Client: A lone tyrosine stands on a helix in this site, its only aromatic residue. The target is a STAS domain-containing protein from Acidobacteriaceae, and the binder is a nanobody, numbered sequentially.

Target: MLRITVDENPETVVIKLEGRVAGPWAVELGRLWEEKAPVVAKKKLAIDLRETTFADAGGMRVLKTIYSQTGAALLTGTPWTEYLAEEVARKNEQQTELEG

Starting nanobody: QVQLQESGGGLVQSGGSLRLSCAASRNIYQFNSMGWYRQAPGNQRELVASIRGNGAATYVDSVKGRFTISRDIAENTVYLQMNSLNPEDTAVYYCKGDLWTLDGDEDYWGKGTQVTVSS

Computed backbone of the complex, before any changes:
Amino acid sequence: MLRITVDENPETVVIKLEGRVAGPWAVELGRLWEEKAPVVAKKKLAIDLRETTFADAGGMRVLKTIYSQTGAALLTGTPWTEYLAEEVARKNEQQTELEG
Amino acid sequence: QVQLQESGGGLVQSGGSLRLSCAASRNIYQFNSMGWYRQAPGNQRELVASIRGNGAATYVDSVKGRFTISRDIAENTVYLQMNSLNPEDTAVYYCKGDLWTLDGDEDYWGKGTQVTVSS
Repeated sequence: MLRITVDENPETVVIKLEGRVAGPWAVELGRLWEEKAPVVAKKKLAIDLRETTFADAGGMRVLKTIYSQTGAALLTGTPWTEYLAEEVARKNEQQTELEG
Repeated sequence: QVQLQESGGGLVQSGGSLRLSCAASRNIYQFNSMGWYRQAPGNQRELVASIRGNGAATYVDSVKGRFTISRDIAENTVYLQMNSLNPEDTAVYYCKGDLWTLDGDEDYWGKGTQVTVSS
């Protein structure tokens, strides 16, 4: 289960992710990004990972895609979410499955 | 509380090189961008280079091709490689970070490091 919340003001966008970035929910995040990217490209972006618990290979691919295209700030709050953010920001081709 | 600490400044002859480092006290992936500014005596502080989280860099025209900004996430450090230095590059160089918050960005500055280019 993944809850995706998009909070927006005139200069900024926050994409908040709560739960598991995996399976059909990772696909849904990817689809949402494709729809939102043109609007968000003109604003500062943060991805709030503080309530994430798991990301499968597909979820990591989507997160890395968003990060590589935008340079979004990655918001973390625990050692697990810090580890997730480091993996998202790491430039390599390996896909990683992470669980908190 | 965020702390930024510059190092690597000094005295160098014209045509020489220096590498500046900016160590951050927290994970640099939490910044929207980080960058380098400089201020010569009698002048306003001006942008030199900035880098976004995805590695995209911006430079002021006067340093393009001579300076390179980069970052190392594992070391929480941003670098400025300065080549082909000339006396006009003499200034105090400051590291800046734009830390994201829900209420907008907060700017953090280092204390600065002196770069002096002699003829």

Consultant: The structures we discuss are computed, and so is every judgment that binding rises, falls or holds steady. Each candidate is compared with the working design, the best so far.

Client: In CDR1, Y29 pairs its backbone with target L74 and rests against L74, A85 and E86. I'm tempted to drop Y29S from the panel. Would I miss a better predicted binder?

Consultant: No, predicted binding declines. No reliable pose emerges, but serine is probably too small to cover that patch.

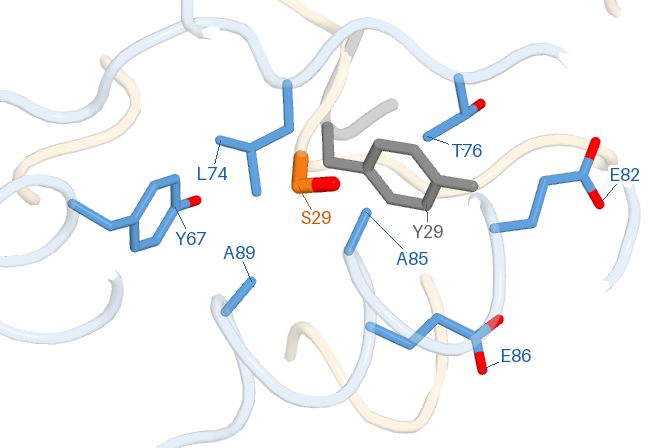
Y29S near target L74, A85 and E86, with the old side chain gray, the new one orange and target residues blue. Each close-up shows one of several predicted models, with close polar atoms joined by dashes; the text follows the consensus of the predictions, so the two can differ.

Client: F31, also in CDR1, only grazes target A73. Give a verdict on F31V: tighter, looser or the same?

Consultant: Looser, by prediction, with no dependable pose. So faint a contact doesn't explain it; the ring may support the loop itself.

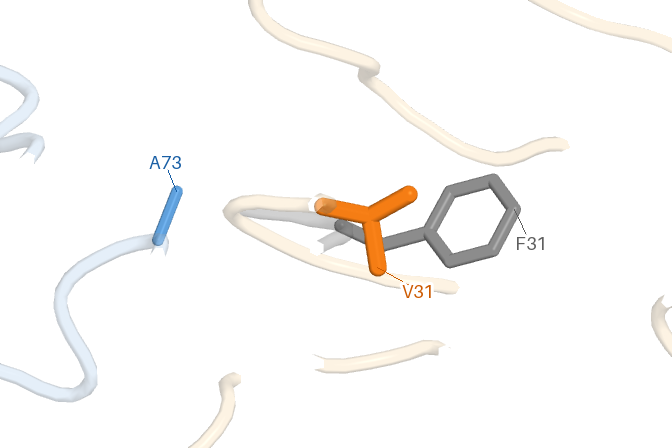
F31V beside target A73.

Client: The backbone of G53 in CDR2 hydrogen-bonds to that tyrosine, target Y67. Is G53A expected to be deleterious?

Consultant: Yes, the prediction is deleterious. The pose is uncertain, though a methyl group could crowd this close approach or strain the turn.

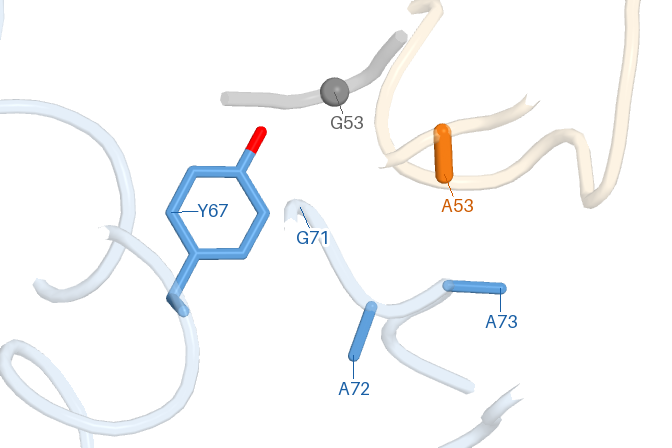
G53A near target Y67 and G71.

Client: Would Y29W, replacing the ring against target L74, A85 and E86, bind more or less avidly in the model?

Consultant: About equally, so Y29 stays. Another large ring may cover similar ground, but its placement is unresolved.

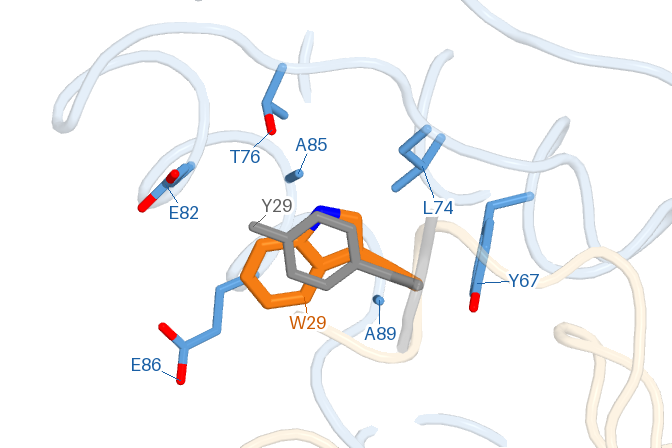
Y29W near target L74, A85 and E86.

Client: N54 in CDR2 hydrogen-bonds to target S68's backbone and touches G71, while F31 brushes target A73. Report the expected outcome of F31N/N54I.

Consultant: Likely impaired, without a trustworthy pose. Losing the ring or the hydrogen-bonding amide could each be responsible.

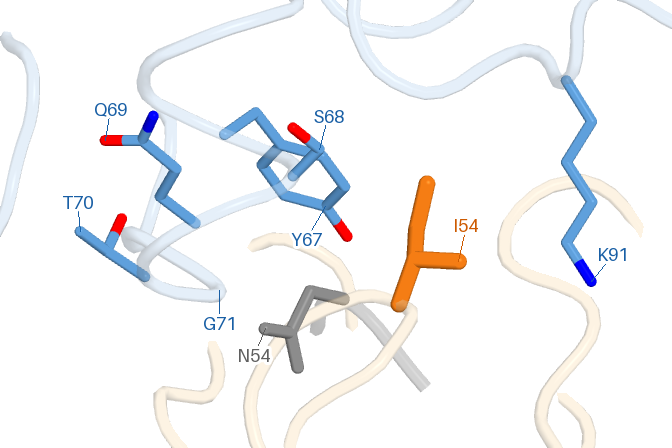
N54I near target S68 and G71.

Client: Y29I/N32V changes the ring on target L74 and a CDR1 asparagine that skims target K44, L45, G71 and A73. Can I drop it?

Consultant: Yes, computed binding falls. With two substitutions and no settled pose, this candidate alone can't assign blame.

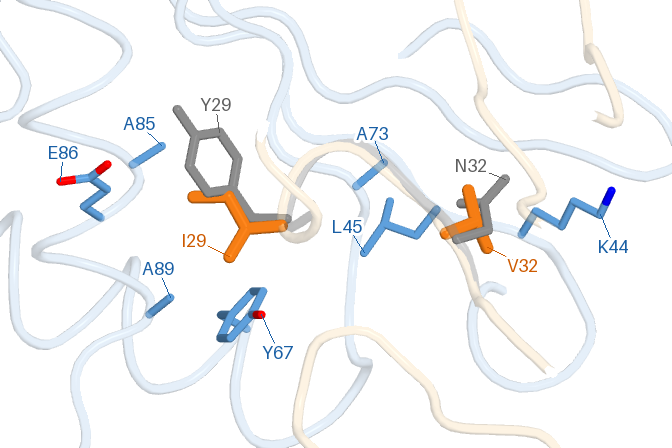
Y29I/N32V near target K44, A73, A85 and E86.

Client: And your verdict on Y29I alone, at that same L74 contact?

Consultant: Predicted looser, so it hurts even without N32V. The pose is again unclear; branching next to the backbone may fit this patch poorly.

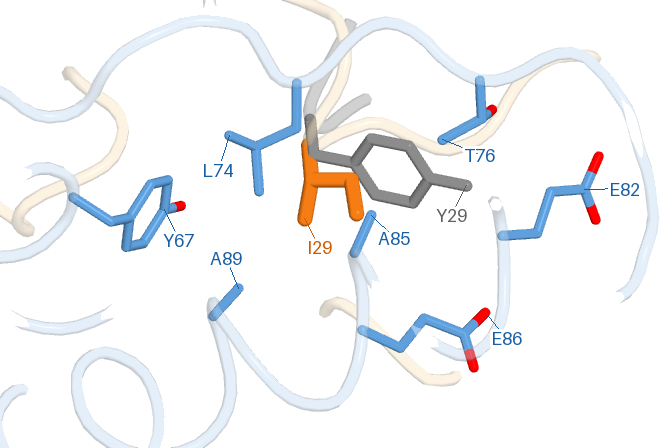
Y29I near target L74, A85 and E86.

Client: R52 in CDR2 hydrogen-bonds to target T70's backbone. Does the model find R52W deleterious?

Consultant: It does, and offers no convincing pose. A rigid indole presumably can't reach that carbonyl as flexible arginine does.

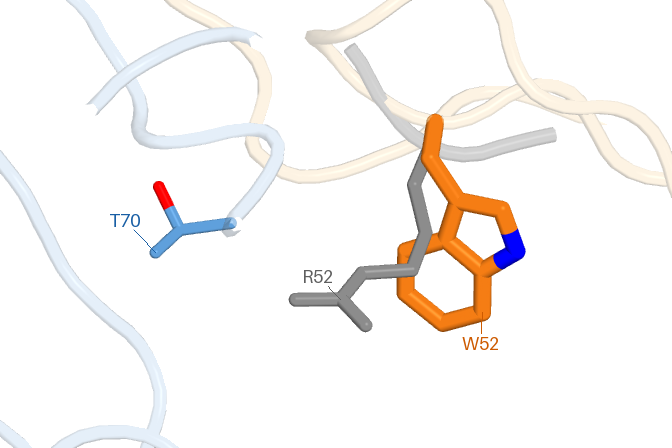
R52W beside target T70.

Client: W100 in CDR3 lies across target T12, V14, A46, A73 and L75, whereas N32 hardly meets the target. Should N32T/W100H bind more or less avidly?

Consultant: Less avidly, as modelled. Polar histidine may suit those largely nonpolar strands badly, but the pose is doubtful and N32T could contribute.

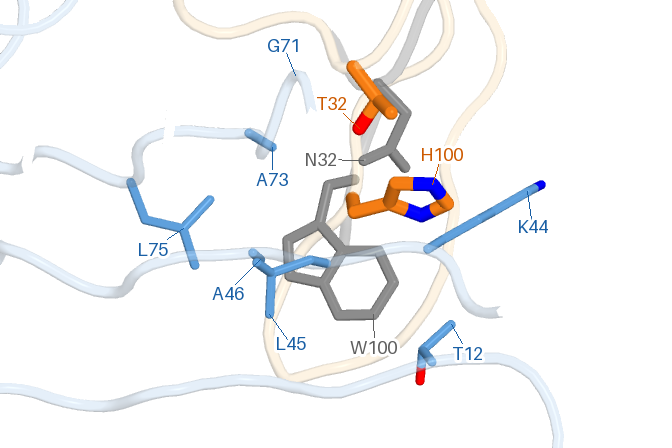
N32T/W100H near target K44, A46, A73 and L75.

Client: Report the expected outcome of N32Y/N54Y, replacing the light touch on target K44 and the bond to target S68.

Consultant: Likely improved, and it becomes the working design. Y32 leans on target K44. Y54 spreads over target Y67, S68, A89, R90 and K91 and hydrogen-bonds to V88's backbone, although G53 loses its bond. Broader coverage plausibly helps, but neither ring can claim the credit alone.

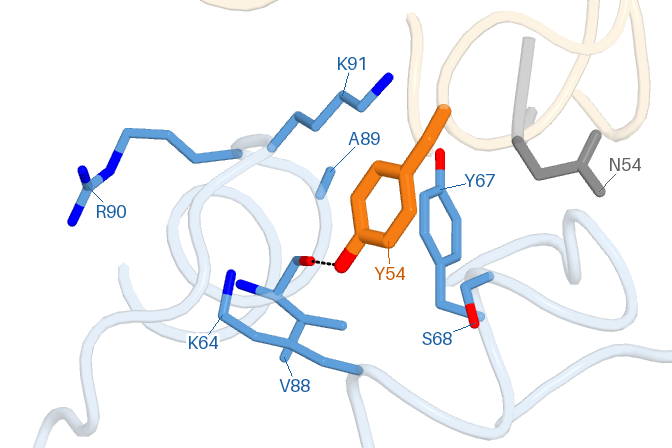
N54Y near target Y67, S68, V88 and K91.

Client: W100 now touches target K44 as well as its earlier partners. Would dropping W100F cost me a better predicted binder?

Consultant: Yes, keep it: predicted binding is far better, and it carries forward. F100 sits on target V14, A46 and A73, while binder L102 takes over target L75. The smaller, wholly nonpolar ring probably seats more comfortably.

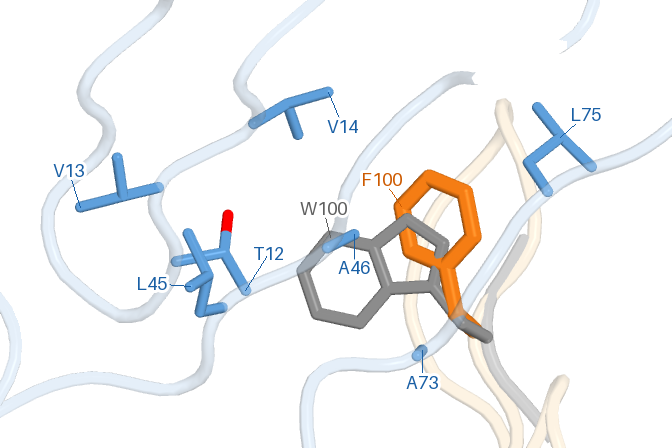
W100F near target V14, A46 and A73.

Client: Give a verdict on G53P/F100I, which replaces that ring and a glycine now just brushing target Y67 and G71.

Consultant: Predicted much looser. P53 meets target Y67 and I100 shifts toward target K44 and L45, while Y54 loses target V88 and A89. A stiffened turn or the missing flat ring could be displacing the binder.

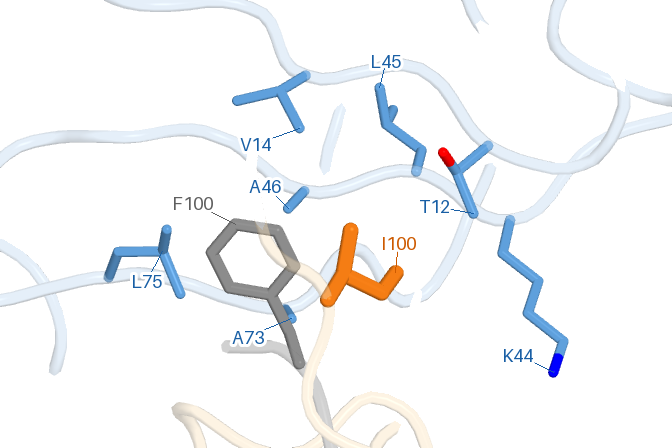
F100I near target V14, K44, L45 and A46.

Client: Y29 still holds target L74, and neighboring Q30, initially bonded to target T76, now only skims it. Is Y29L/Q30N predicted to be deleterious?

Consultant: No, it is predicted to be advantageous, and both carry forward. L29 keeps the backbone pairing and adds target A89. N30 hydrogen-bonds to target T76 and L74's backbone, and G53 regains target Y67. Leucine's shape and the shorter amide may both suit this strand edge.

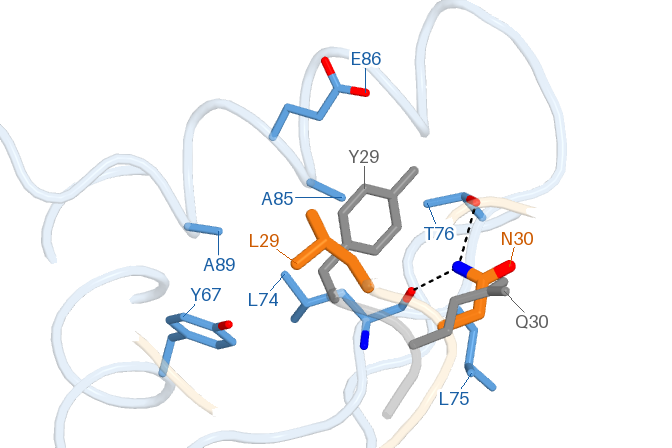
Y29L/Q30N near target L74, T76 and A89.

Client: D105 in CDR3 forms a salt bridge with target K44. Would D105T bind more or less avidly in the model?

Consultant: More avidly, making it the working design. T105 hydrogen-bonds to target K44, and binder D98 forms a salt bridge with that lysine, so a second acid may be unnecessary.

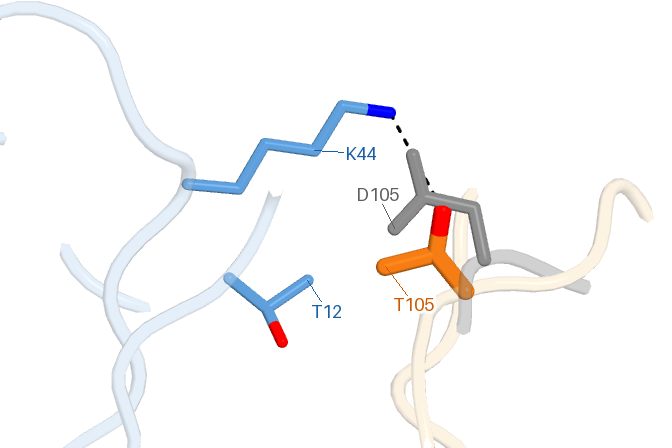
D105T near target T12 and K44.

Client: Report the expected outcome of R52L/F100Y. R52 bonds to target T70, and F100 covers the strands around target V14 and A46.

Consultant: Likely impaired, and heavily. L52 finds no lasting partner, Y100 touches only target V14 and L75, and both Y54 and T105 lose hydrogen bonds. Arginine's removal or a hydroxyl on a nonpolar patch could be the cause.

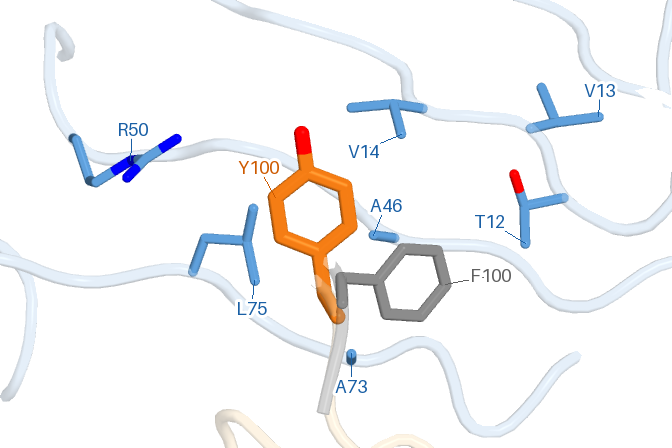
F100Y near target V14, A46 and L75.

Client: L29 lies against target L74, A85, E86 and A89, and D103 in CDR3 grazes target N9. Can I drop L29R/D103S?

Consultant: Yes, predicted binding declines sharply. R29 gains a salt bridge with target E82, but the L74 pairing disappears and N30's bonds rearrange. Since S103 still just grazes, I suspect arginine pulls CDR1 off the strand.

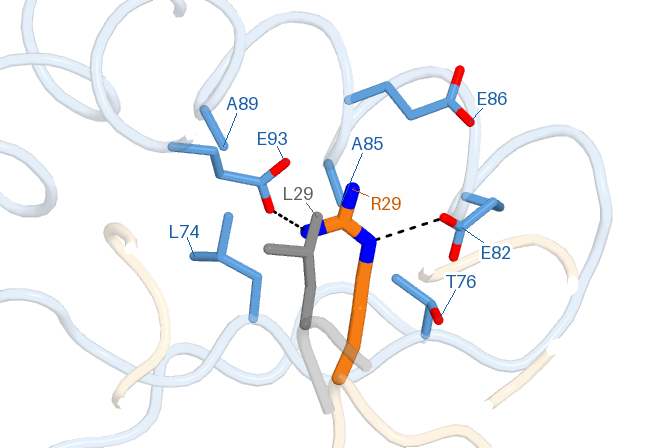
L29R near target L74, E82 and E86.

Client: Your verdict on L29T/N30W, replacing that leucine and the amide bonded to target L74 and T76?

Consultant: Computed to be looser. T29 keeps L74 but leaves the target helix bearing A85, E86 and A89. W30 reaches target R50 and L75 and bonds to T76, while Y54 loses target V88. Lost helix coverage may outweigh the additions.

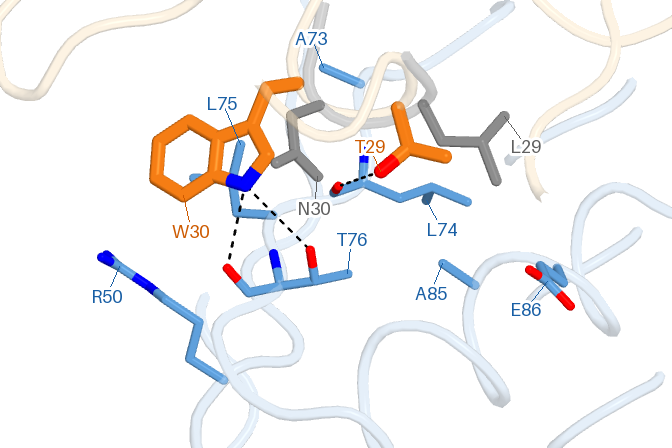
L29T/N30W near target R50, L74, L75 and T76.

Client: Y32 rests on target K44, and Y54 spans target Y67 to K91. Is Y32W/Y54I expected to be deleterious?

Consultant: No, it is predicted to be neutral, so the tyrosines stay. W32 adds target L45 and A72, while I54 retreats to target Y67, S68 and G71. Gain and loss may cancel.

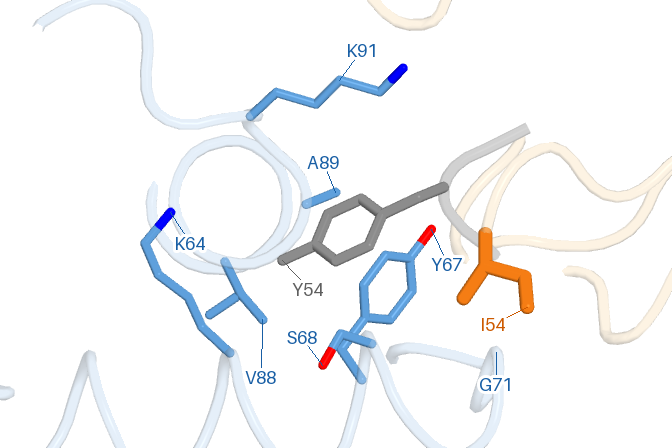
Y54I near target Y67, S68 and G71.

Client: N27 in CDR1 hydrogen-bonds to target E86. Should N27D bind more or less avidly?

Consultant: Less avidly, by prediction. D27 bonds to target T76 instead and sits close to target E82, while L29 loses E86. Repulsion between acids is the likely reason.

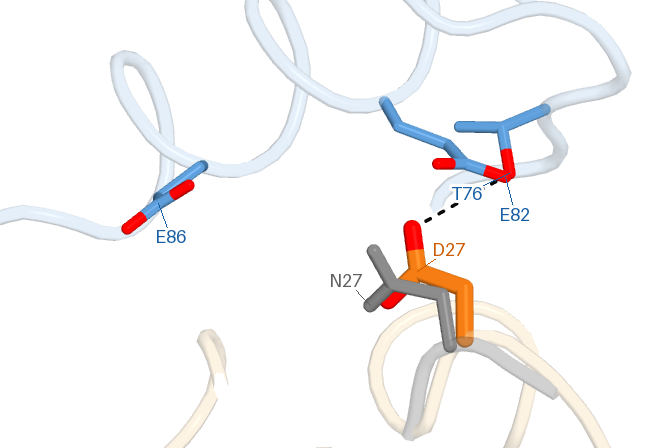
N27D near target T76, E82 and E86.

Client: Which design comes out best overall?

Consultant: The one carrying Y29L/Q30N/N32Y/N54Y/W100F/D105T. It is predicted to bind far better than the start, with a confidently modelled interface.

Its sequence: QVQLQESGGGLVQSGGSLRLSCAASRNILNFYSMGWYRQAPGNQRELVASIRGYGAATYVDSVKGRFTISRDIAENTVYLQMNSLNPEDTAVYYCKGDLFTLDGTEDYWGKGTQVTVSS

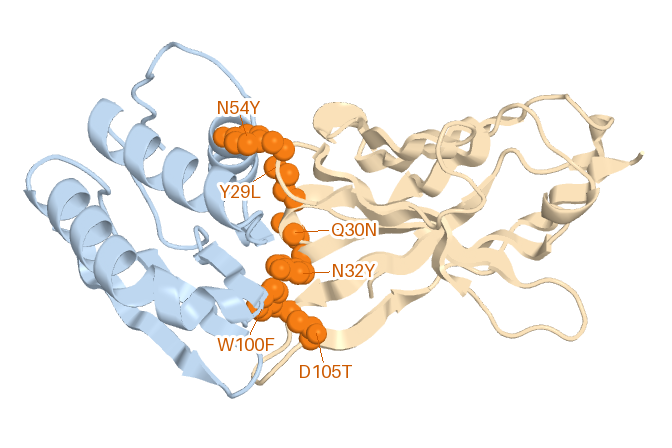
The whole final complex, with the target pale blue, the binder pale orange and side chains that differ from the start as orange spheres.

Client: So what does this target want from a binder?

Consultant: In CDR1, the predictions favor backbone pairing with target L74, with leucine at 29 covering the adjacent helix and asparagine at 30 bonding alongside. They favor neutral N27 by the target's glutamates, F31 retained, and an aromatic at 32 against target K44.

In CDR2, they favor R52 reaching target T70's backbone and glycine at 53 beside target Y67. Tyrosine at 54 bridges two target helices, though isoleucine is tolerated together with W32. In CDR3, they favor phenylalanine at 100 on the nonpolar strands and threonine at 105 beside target K44, the clearest gains from single substitutions.

Avoid an acid at 27, serine or isoleucine at 29, tryptophan at 52 and alanine at 53. Arginine or threonine at 29, and histidine, isoleucine or tyrosine at 100, also look unfavorable, though each appears only alongside another substitution.